# Fitting a helical minibinder to Avd

How does a small protein hold on to a surface rich in arginine, lysine and histidine? These side chains are comfortable in water, and a binder has to repay them for the water it displaces, with complementary charges, hydrogen bonds or close packing. That was the problem posed by a site on Avd, a bacterial diversity-generating retroelement protein.

The target had this sequence: MWRSVLSGTRGFVLWQKAEDFTEYLFPIIDRFPKHEKFALCSQIKNTCYEVLKLIIRTNKSRQKTPGLYEIDTQLEMLRWLIRHSHRRKYLSHHSYETDAKRVDELGCIVGGLLKGS

The starting design was a 67-residue minibinder with two helices: MSEEEKEIKKILDKIDDKLMDIIRDIDEILDELEGYPGNPIVKELKKILKELKEIQEIVYELIEKLQ

The two are predicted to dock like this:
Amino acid sequence: MWRSVLSGTRGFVLWQKAEDFTEYLFPIIDRFPKHEKFALCSQIKNTCYEVLKLIIRTNKSRQKTPGLYEIDTQLEMLRWLIRHSHRRKYLSHHSYETDAKRVDELGCIVGGLLKGS
Amino acid sequence: MSEEEKEIKKILDKIDDKLMDIIRDIDEILDELEGYPGNPIVKELKKILKELKEIQEIVYELIEKLQ
Repeated sequence: MWRSVLSGTRGFVLWQKAEDFTEYLFPIIDRFPKHEKFALCSQIKNTCYEVLKLIIRTNKSRQKTPGLYEIDTQLEMLRWLIRHSHRRKYLSHHSYETDAKRVDELGCIVGGLLKGS
Repeated sequence: MSEEEKEIKKILDKIDDKLMDIIRDIDEILDELEGYPGNPIVKELKKILKELKEIQEIVYELIEKLQ
């Protein structure tokens, strides 16, 4: 099966948490000011889509390490975008703390996968 | 952070969340009124929005003091 490596405990958790975070985040950023719809909001959504795409592509690859580094890069960008959203006062403190923590969880899972690869 | 400070932060987080929701609601109303910029209601909504953002800054400062 193409997904056997990513269907391990950490691989399955990465996909599930990334999908769940995307579903959680989008309604929040949809309430950002209208002028951000095709700017900051679009960038956040595209970064989330890229993470999901990279998980799928890494699952299909024999060598997992390059894809895992690409995912980590996107998570760093996502972390910055969320912090920037909070600096602009688009996110409450609680929302920012929740979002940042969930991105950190994804990063930890990727880090664990990198150490096991 | 003491247990008392954690409880105060929880209350401030709730206030911050509600302020954000109200600010978003007013922004969305102002977006709907974009075609009517001379409407006196637009001026009043912008004044209210400014006051809410000032309160939001106070709440932000209080949360910062607890961290």

Every structure here was predicted, and every verdict on binding was computed from those modelled interfaces rather than measured. In each round, a script made a mutation in the current lead, the best design up to that point, and the variant was compared with that lead.

## The first helix, facing target R31, K34 and S92

Round 1 tried R24D, in the binder's first helix, where the arginine lay against target R31 and P33. Predicted binding was much weaker. The variant could not be placed on the target with confidence, so its contacts were uncertain. An acid might seem a natural partner for target R31, but the long arginine probably supplied packing that a short aspartate could not.

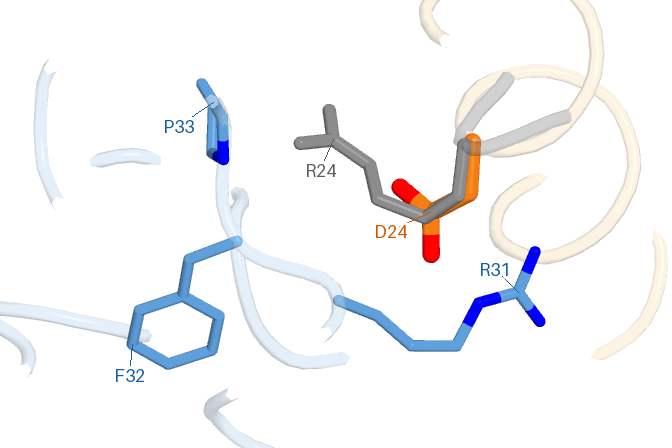
R24D is shown with target R31, F32 and P33, with the old side chain in gray, the new one in orange and the target's residues in blue. These views use one predicted model apiece and draw its polar contacts as dashes; the discussion ignores those that don't recur across predictions.

One turn along the helix, round 2 made E28D, shortening a glutamate that formed a salt bridge with target R31. Predicted affinity fell. The aspartate still paired with R31, but binder D21 lost its own bridge to that arginine. Perhaps the shorter acid held the arginine in a less favorable position.

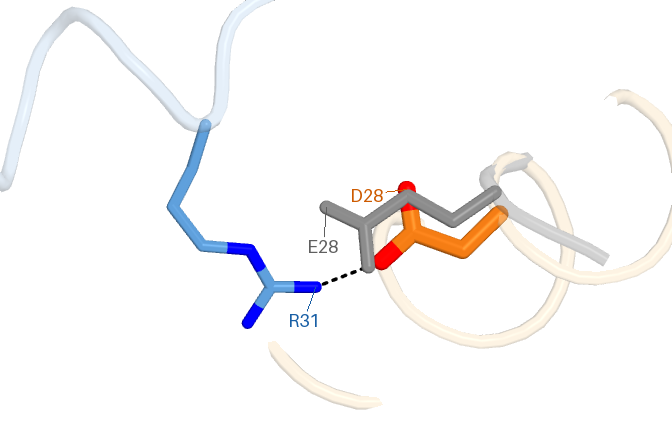
E28D is shown beside target R31.

Round 3 introduced D16L, replacing an aspartate that rested against target S92 and hydrogen-bonded to the backbone of target H93. The variant was predicted to bind far more weakly, and no reliable binding arrangement emerged. A leucine side chain cannot accept a hydrogen bond, so it may have left the target's backbone without a partner.

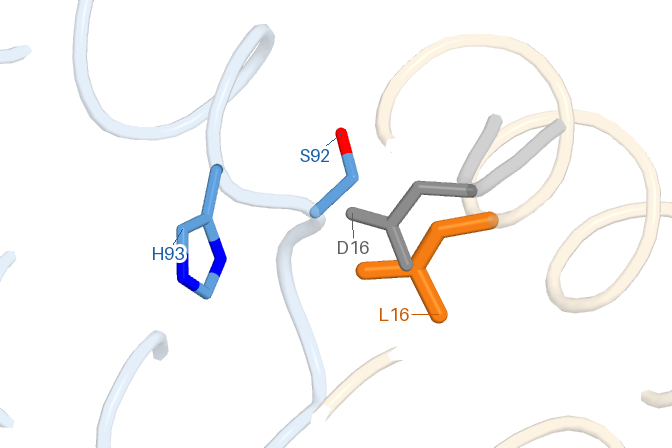
D16L is shown with target S92 and H93.

In round 4, E28Y put an aromatic ring in place of the glutamate that paired with target R31. The mutation was predicted to be strongly deleterious. The binder's position became uncertain. Tyrosine can stack against arginine, but that possibility apparently did not make up for the missing negative charge.

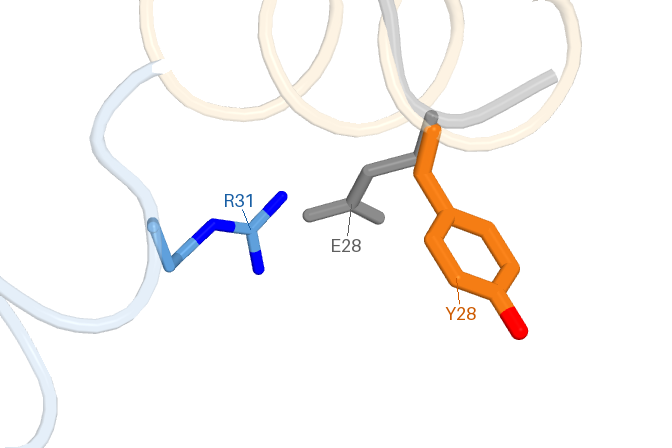
E28Y appears next to target R31.

Round 5 tested D16H, at the aspartate that met target S92 and the backbone of H93. Predicted affinity was much lower, and the complex was too uncertain for new contacts to be read. Histidine can form hydrogen bonds, so together with the leucine result this suggested a need for something more specific than polarity, probably a small, negatively charged acceptor.

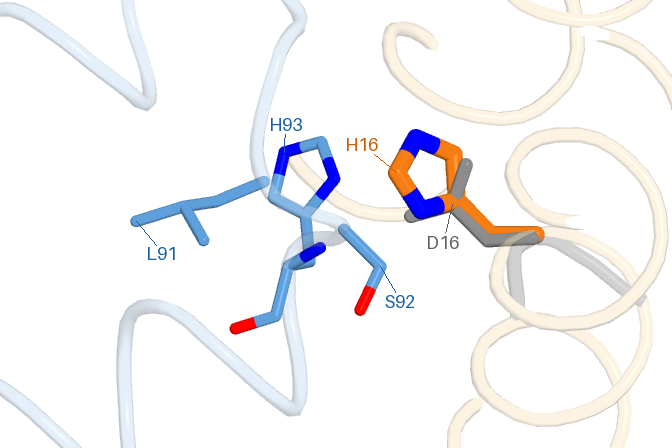
D16H is shown with target L91, S92 and H93, with the variant laid onto the earlier design's pose.

Round 6 brought M20F. The methionine lay across target Y90, L91 and S92, a nonpolar contact among many polar ones. Predicted binding was weaker. The phenylalanine kept those neighbors and also reached target K89, while contacts shifted around it. Binder D16 moved its packing from target S92 to H93, and both D16 and D17 gained hydrogen bonds to target H94. Meanwhile, binder D21 lost its bridge to target R31, and binder R24 came away from target P33. The rigid ring may have shifted the helix where flexible methionine had let it settle.

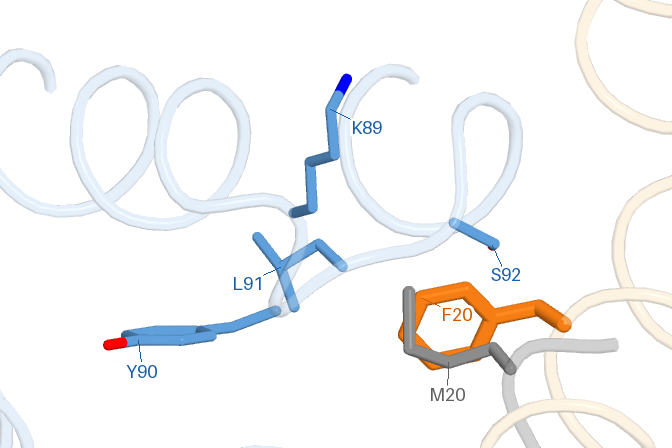
M20F is shown against target K89, Y90, L91 and S92.

Round 7 reversed a charge with D31K, at an aspartate that touched target K34. Predicted affinity fell sharply, leaving no trustworthy placement for the binder. Although the aspartate had not formed a salt bridge, its charge probably suited the nearby lysine, which another lysine would repel.

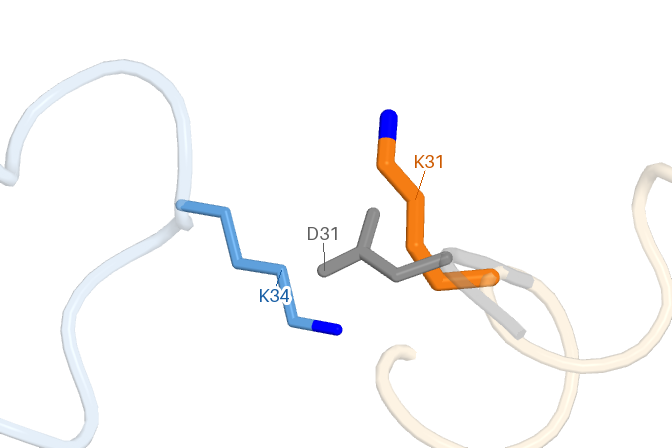
D31K is shown beside target K34.

With E28A, round 8 trimmed the glutamate that bridged to target R31 down to a methyl group. This variant was predicted to bind much more weakly. The alanine made no consistent contact with the target. Since it added no bulk and generally suits helices, the lost salt bridge was the likeliest cause.

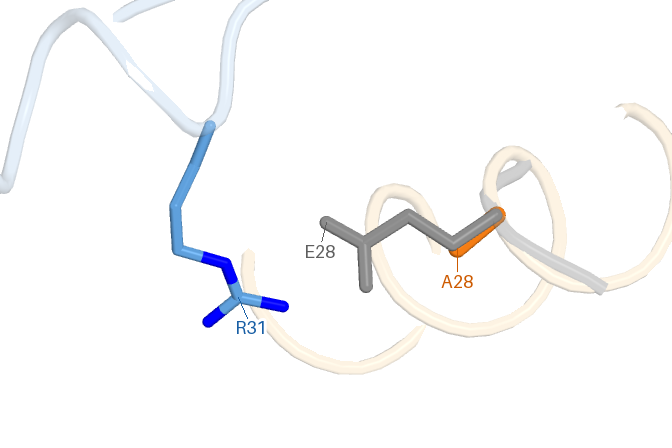
E28A appears with target R31.

Round 9 tried D31Y, at the aspartate lying against target K34. Predicted binding was far weaker, and the variant had no well-defined position on the target. Tyrosine is uncharged, so repulsion alone could not account for both mutations here. Each had removed a negative charge and added bulk, and either change could have mattered.

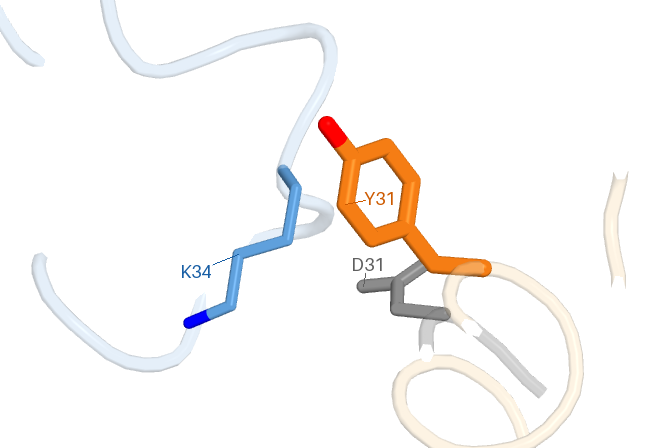
D31Y is shown next to target K34.

In round 10, D17T replaced an aspartate that hydrogen-bonded to target S92. The mutation was predicted to be deleterious. Threonine only grazed target S92 and H94. Elsewhere, binder D13 lost contact with target H94, and binder Q67 lost its hydrogen bond to target E97. The threonine hydroxyl probably lacked the reach or geometry to stand in for the carboxylate.

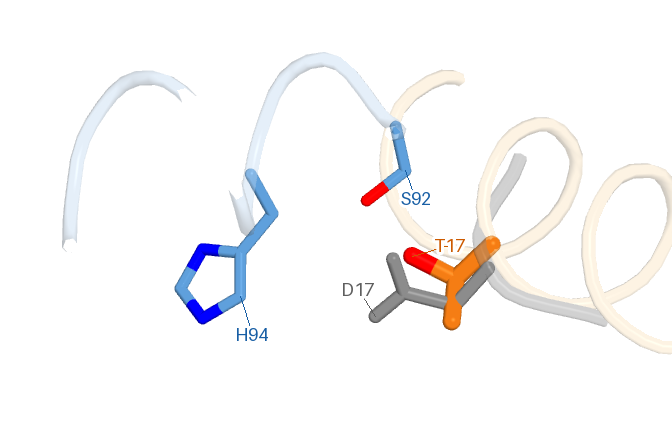
D17T is shown with target S92 and H94.

Round 11 made D21E, lengthening another acid that formed a salt bridge with target R31. The change was predicted to be neutral, and the starting design remained the current lead. The glutamate made only glancing contact with R31, which suggested that this bridge mattered less than the one from binder E28.

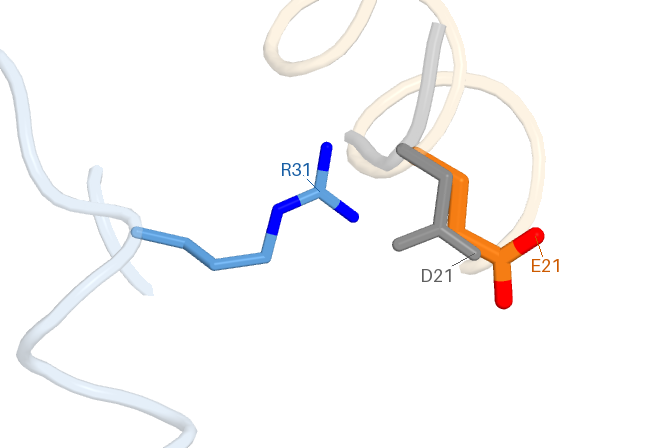
D21E appears beside target R31.

## Around target H93, H94 and E97

Round 12 tested D13Y. This first-helix aspartate touched target H94 and sat close to the like charge of target E97. Predicted affinity rose sharply, and the variant became the current lead.

The tyrosine lay against target H93, H94 and E97 and hydrogen-bonded to E97. Binder D16 gained packing with target H93, and binder Y60 with target K89. At the same time, target E97 lost its salt bridge with binder K9 and its hydrogen bond with binder Q67. The mutation probably relieved repulsion between two acids while offering a broad ring to the histidines and a hydrogen bond to the glutamate, though this round could not separate those effects. D13Y was carried forward.

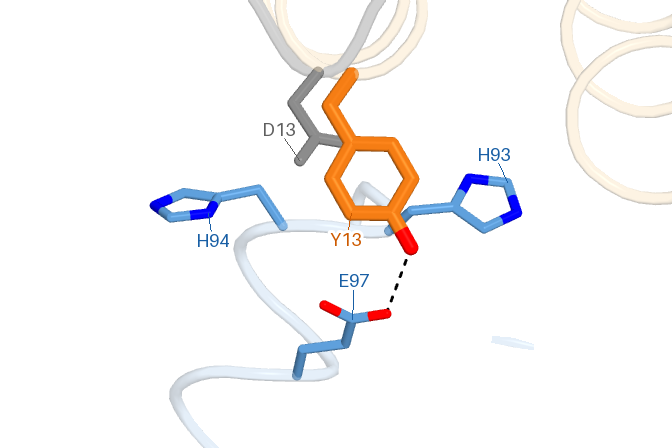
D13Y is shown with target H93, H94 and E97.

Round 13 added I63V in the binder's second helix, where the isoleucine leaned on target H93. Predicted affinity was lower than that of the current lead. Valine still touched H93, and binder K9 regained its salt bridge with target E97. The contacts alone did not explain the decline, although the smaller side chain may have fitted less snugly.

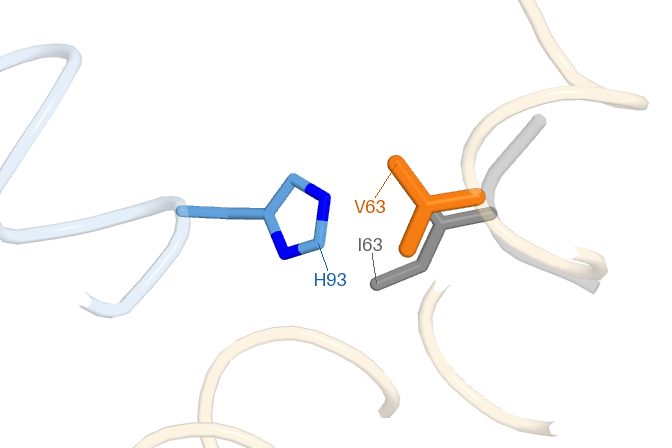
I63V is shown against target H93.

## Around target R31 and P33

Round 14 applied E28D to the lead carrying Y13, again shortening the glutamate paired with target R31. The variant was predicted to bind more weakly. The salt bridge survived, the backbone of binder R24 gained a hydrogen bond to target R31, and binder Q56 came into contact with target K89. This time binder D21 did not lose its bridge, so that loss could not explain both E28D results. More plausibly, glutamate's extra length gave the pairing a better geometry.

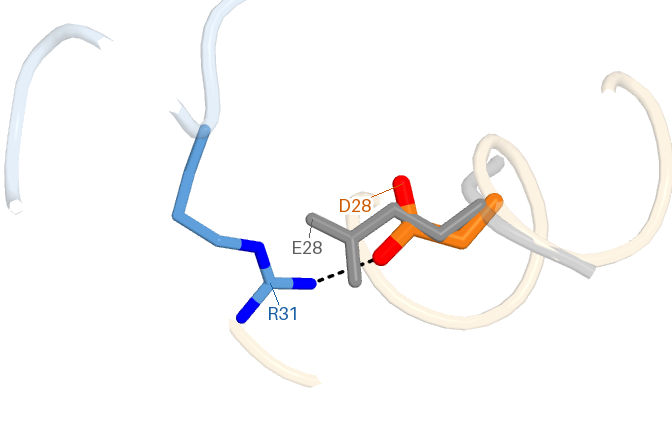
E28D, made in the design carrying Y13, is shown with target R31.

In round 15, E28R exchanged the same acidic partner of target R31 for an arginine. Predicted affinity dropped steeply. The new side chain put a positive charge close to R31, presumably turning attraction into repulsion. Of all the replacements at this position, only aspartate had kept the negative charge, and it had cost the least.

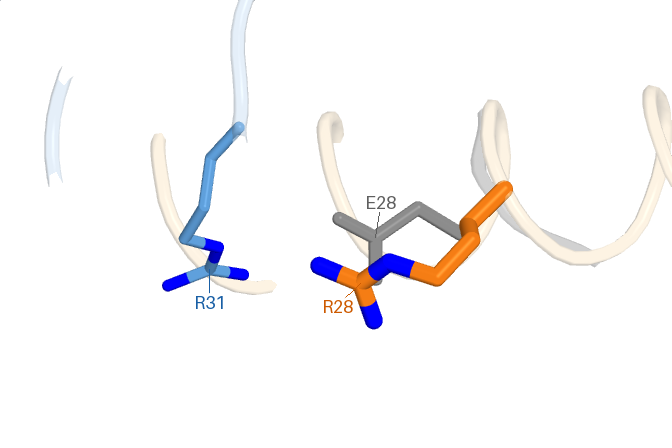
E28R appears beside target R31.

Round 16 tried R24D on the current lead, whose arginine lay along target R31 and P33 and hydrogen-bonded to the backbone of R31. As in the starting design, the mutation was predicted to be strongly deleterious, and no dependable complex emerged. Aspartate has neither arginine's length nor its hydrogen-bond donors, and Y13 apparently could not compensate from elsewhere on the helix.

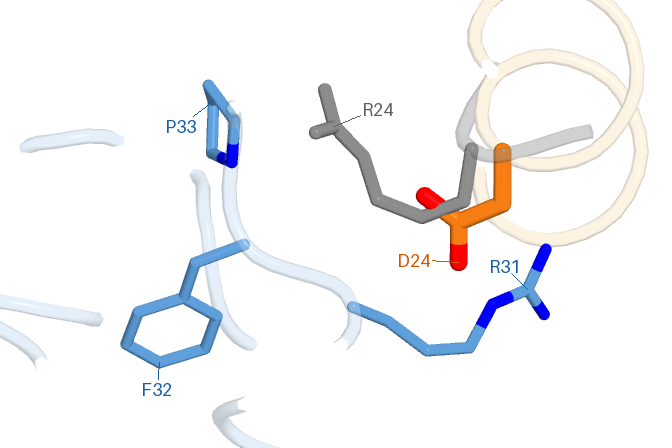
R24D is shown with target R31, F32 and P33, with the variant laid onto the earlier design's pose.

## The second helix, facing target H86, K89 and H93

Round 17 introduced Y60W, at a second-helix tyrosine that rested against target H86, K89 and H93. The variant was predicted to bind more tightly and became the current lead. Tryptophan touched the same residues, so new partners did not account for the gain. Its larger ring system may have covered the histidines and the hydrocarbon stem of the lysine more fully.

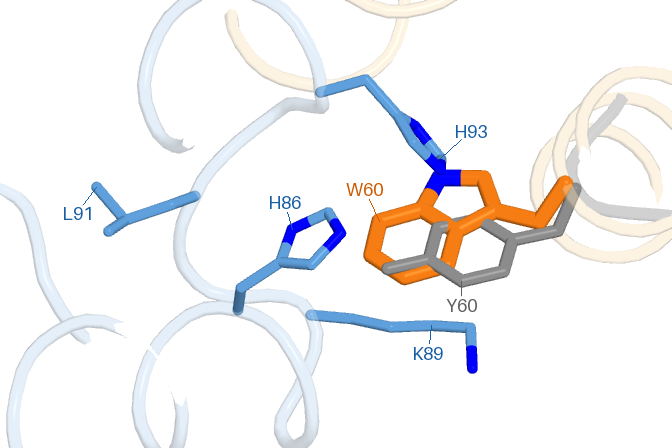
Y60W is shown with target H86, K89, L91 and H93.

## The whole interface

The best design overall was D13Y+Y60W. Its predicted binding was much stronger than that of the starting design, and its interface was modelled with confidence.

Its sequence was: MSEEEKEIKKILYKIDDKLMDIIRDIDEILDELEGYPGNPIVKELKKILKELKEIQEIVWELIEKLQ

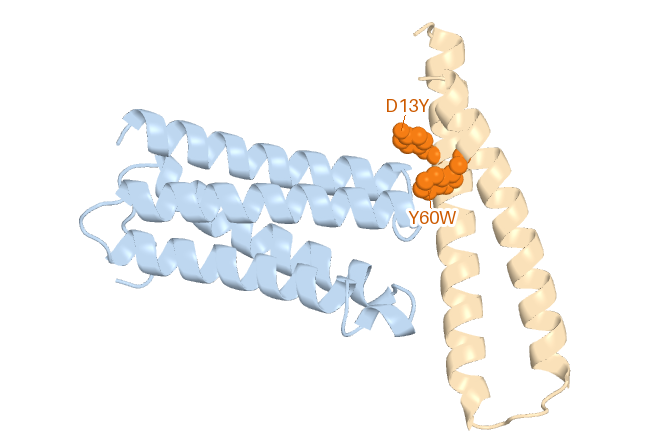
The final complex is shown with the target in pale blue, the binder in pale orange and the side chains that differ from the start as orange spheres.

So what did this target want from a binder? Around its histidines, the predictions favored aromatic side chains. Tyrosine at binder position 13 covered target H93 and H94 and hydrogen-bonded to E97, while tryptophan at position 60 covered target H86, K89 and H93. Nearby, isoleucine was preferred to valine at binder position 63. Rings were not favored everywhere, since methionine did better than phenylalanine at position 20.

Along the rest of the first helix, the predictions favored well-placed charges. These were aspartates at binder positions 16 and 17 for target S92 and H93, glutamate at 28 for target R31, and aspartate at 31 beside target K34. Position 21 accepted either acid, whereas position 24 favored the long arginine despite its positive neighbor on the target. Binder D25, E34 and E57 bridged to target R31, K34 and K89, respectively, but their importance went untested.

By the same predictions, the things to avoid were an aspartate at binder position 13 or 24, the loss of the acids at 16, 17, 28 or 31, a shorter acid at 28, and a positive charge at 28 or 31.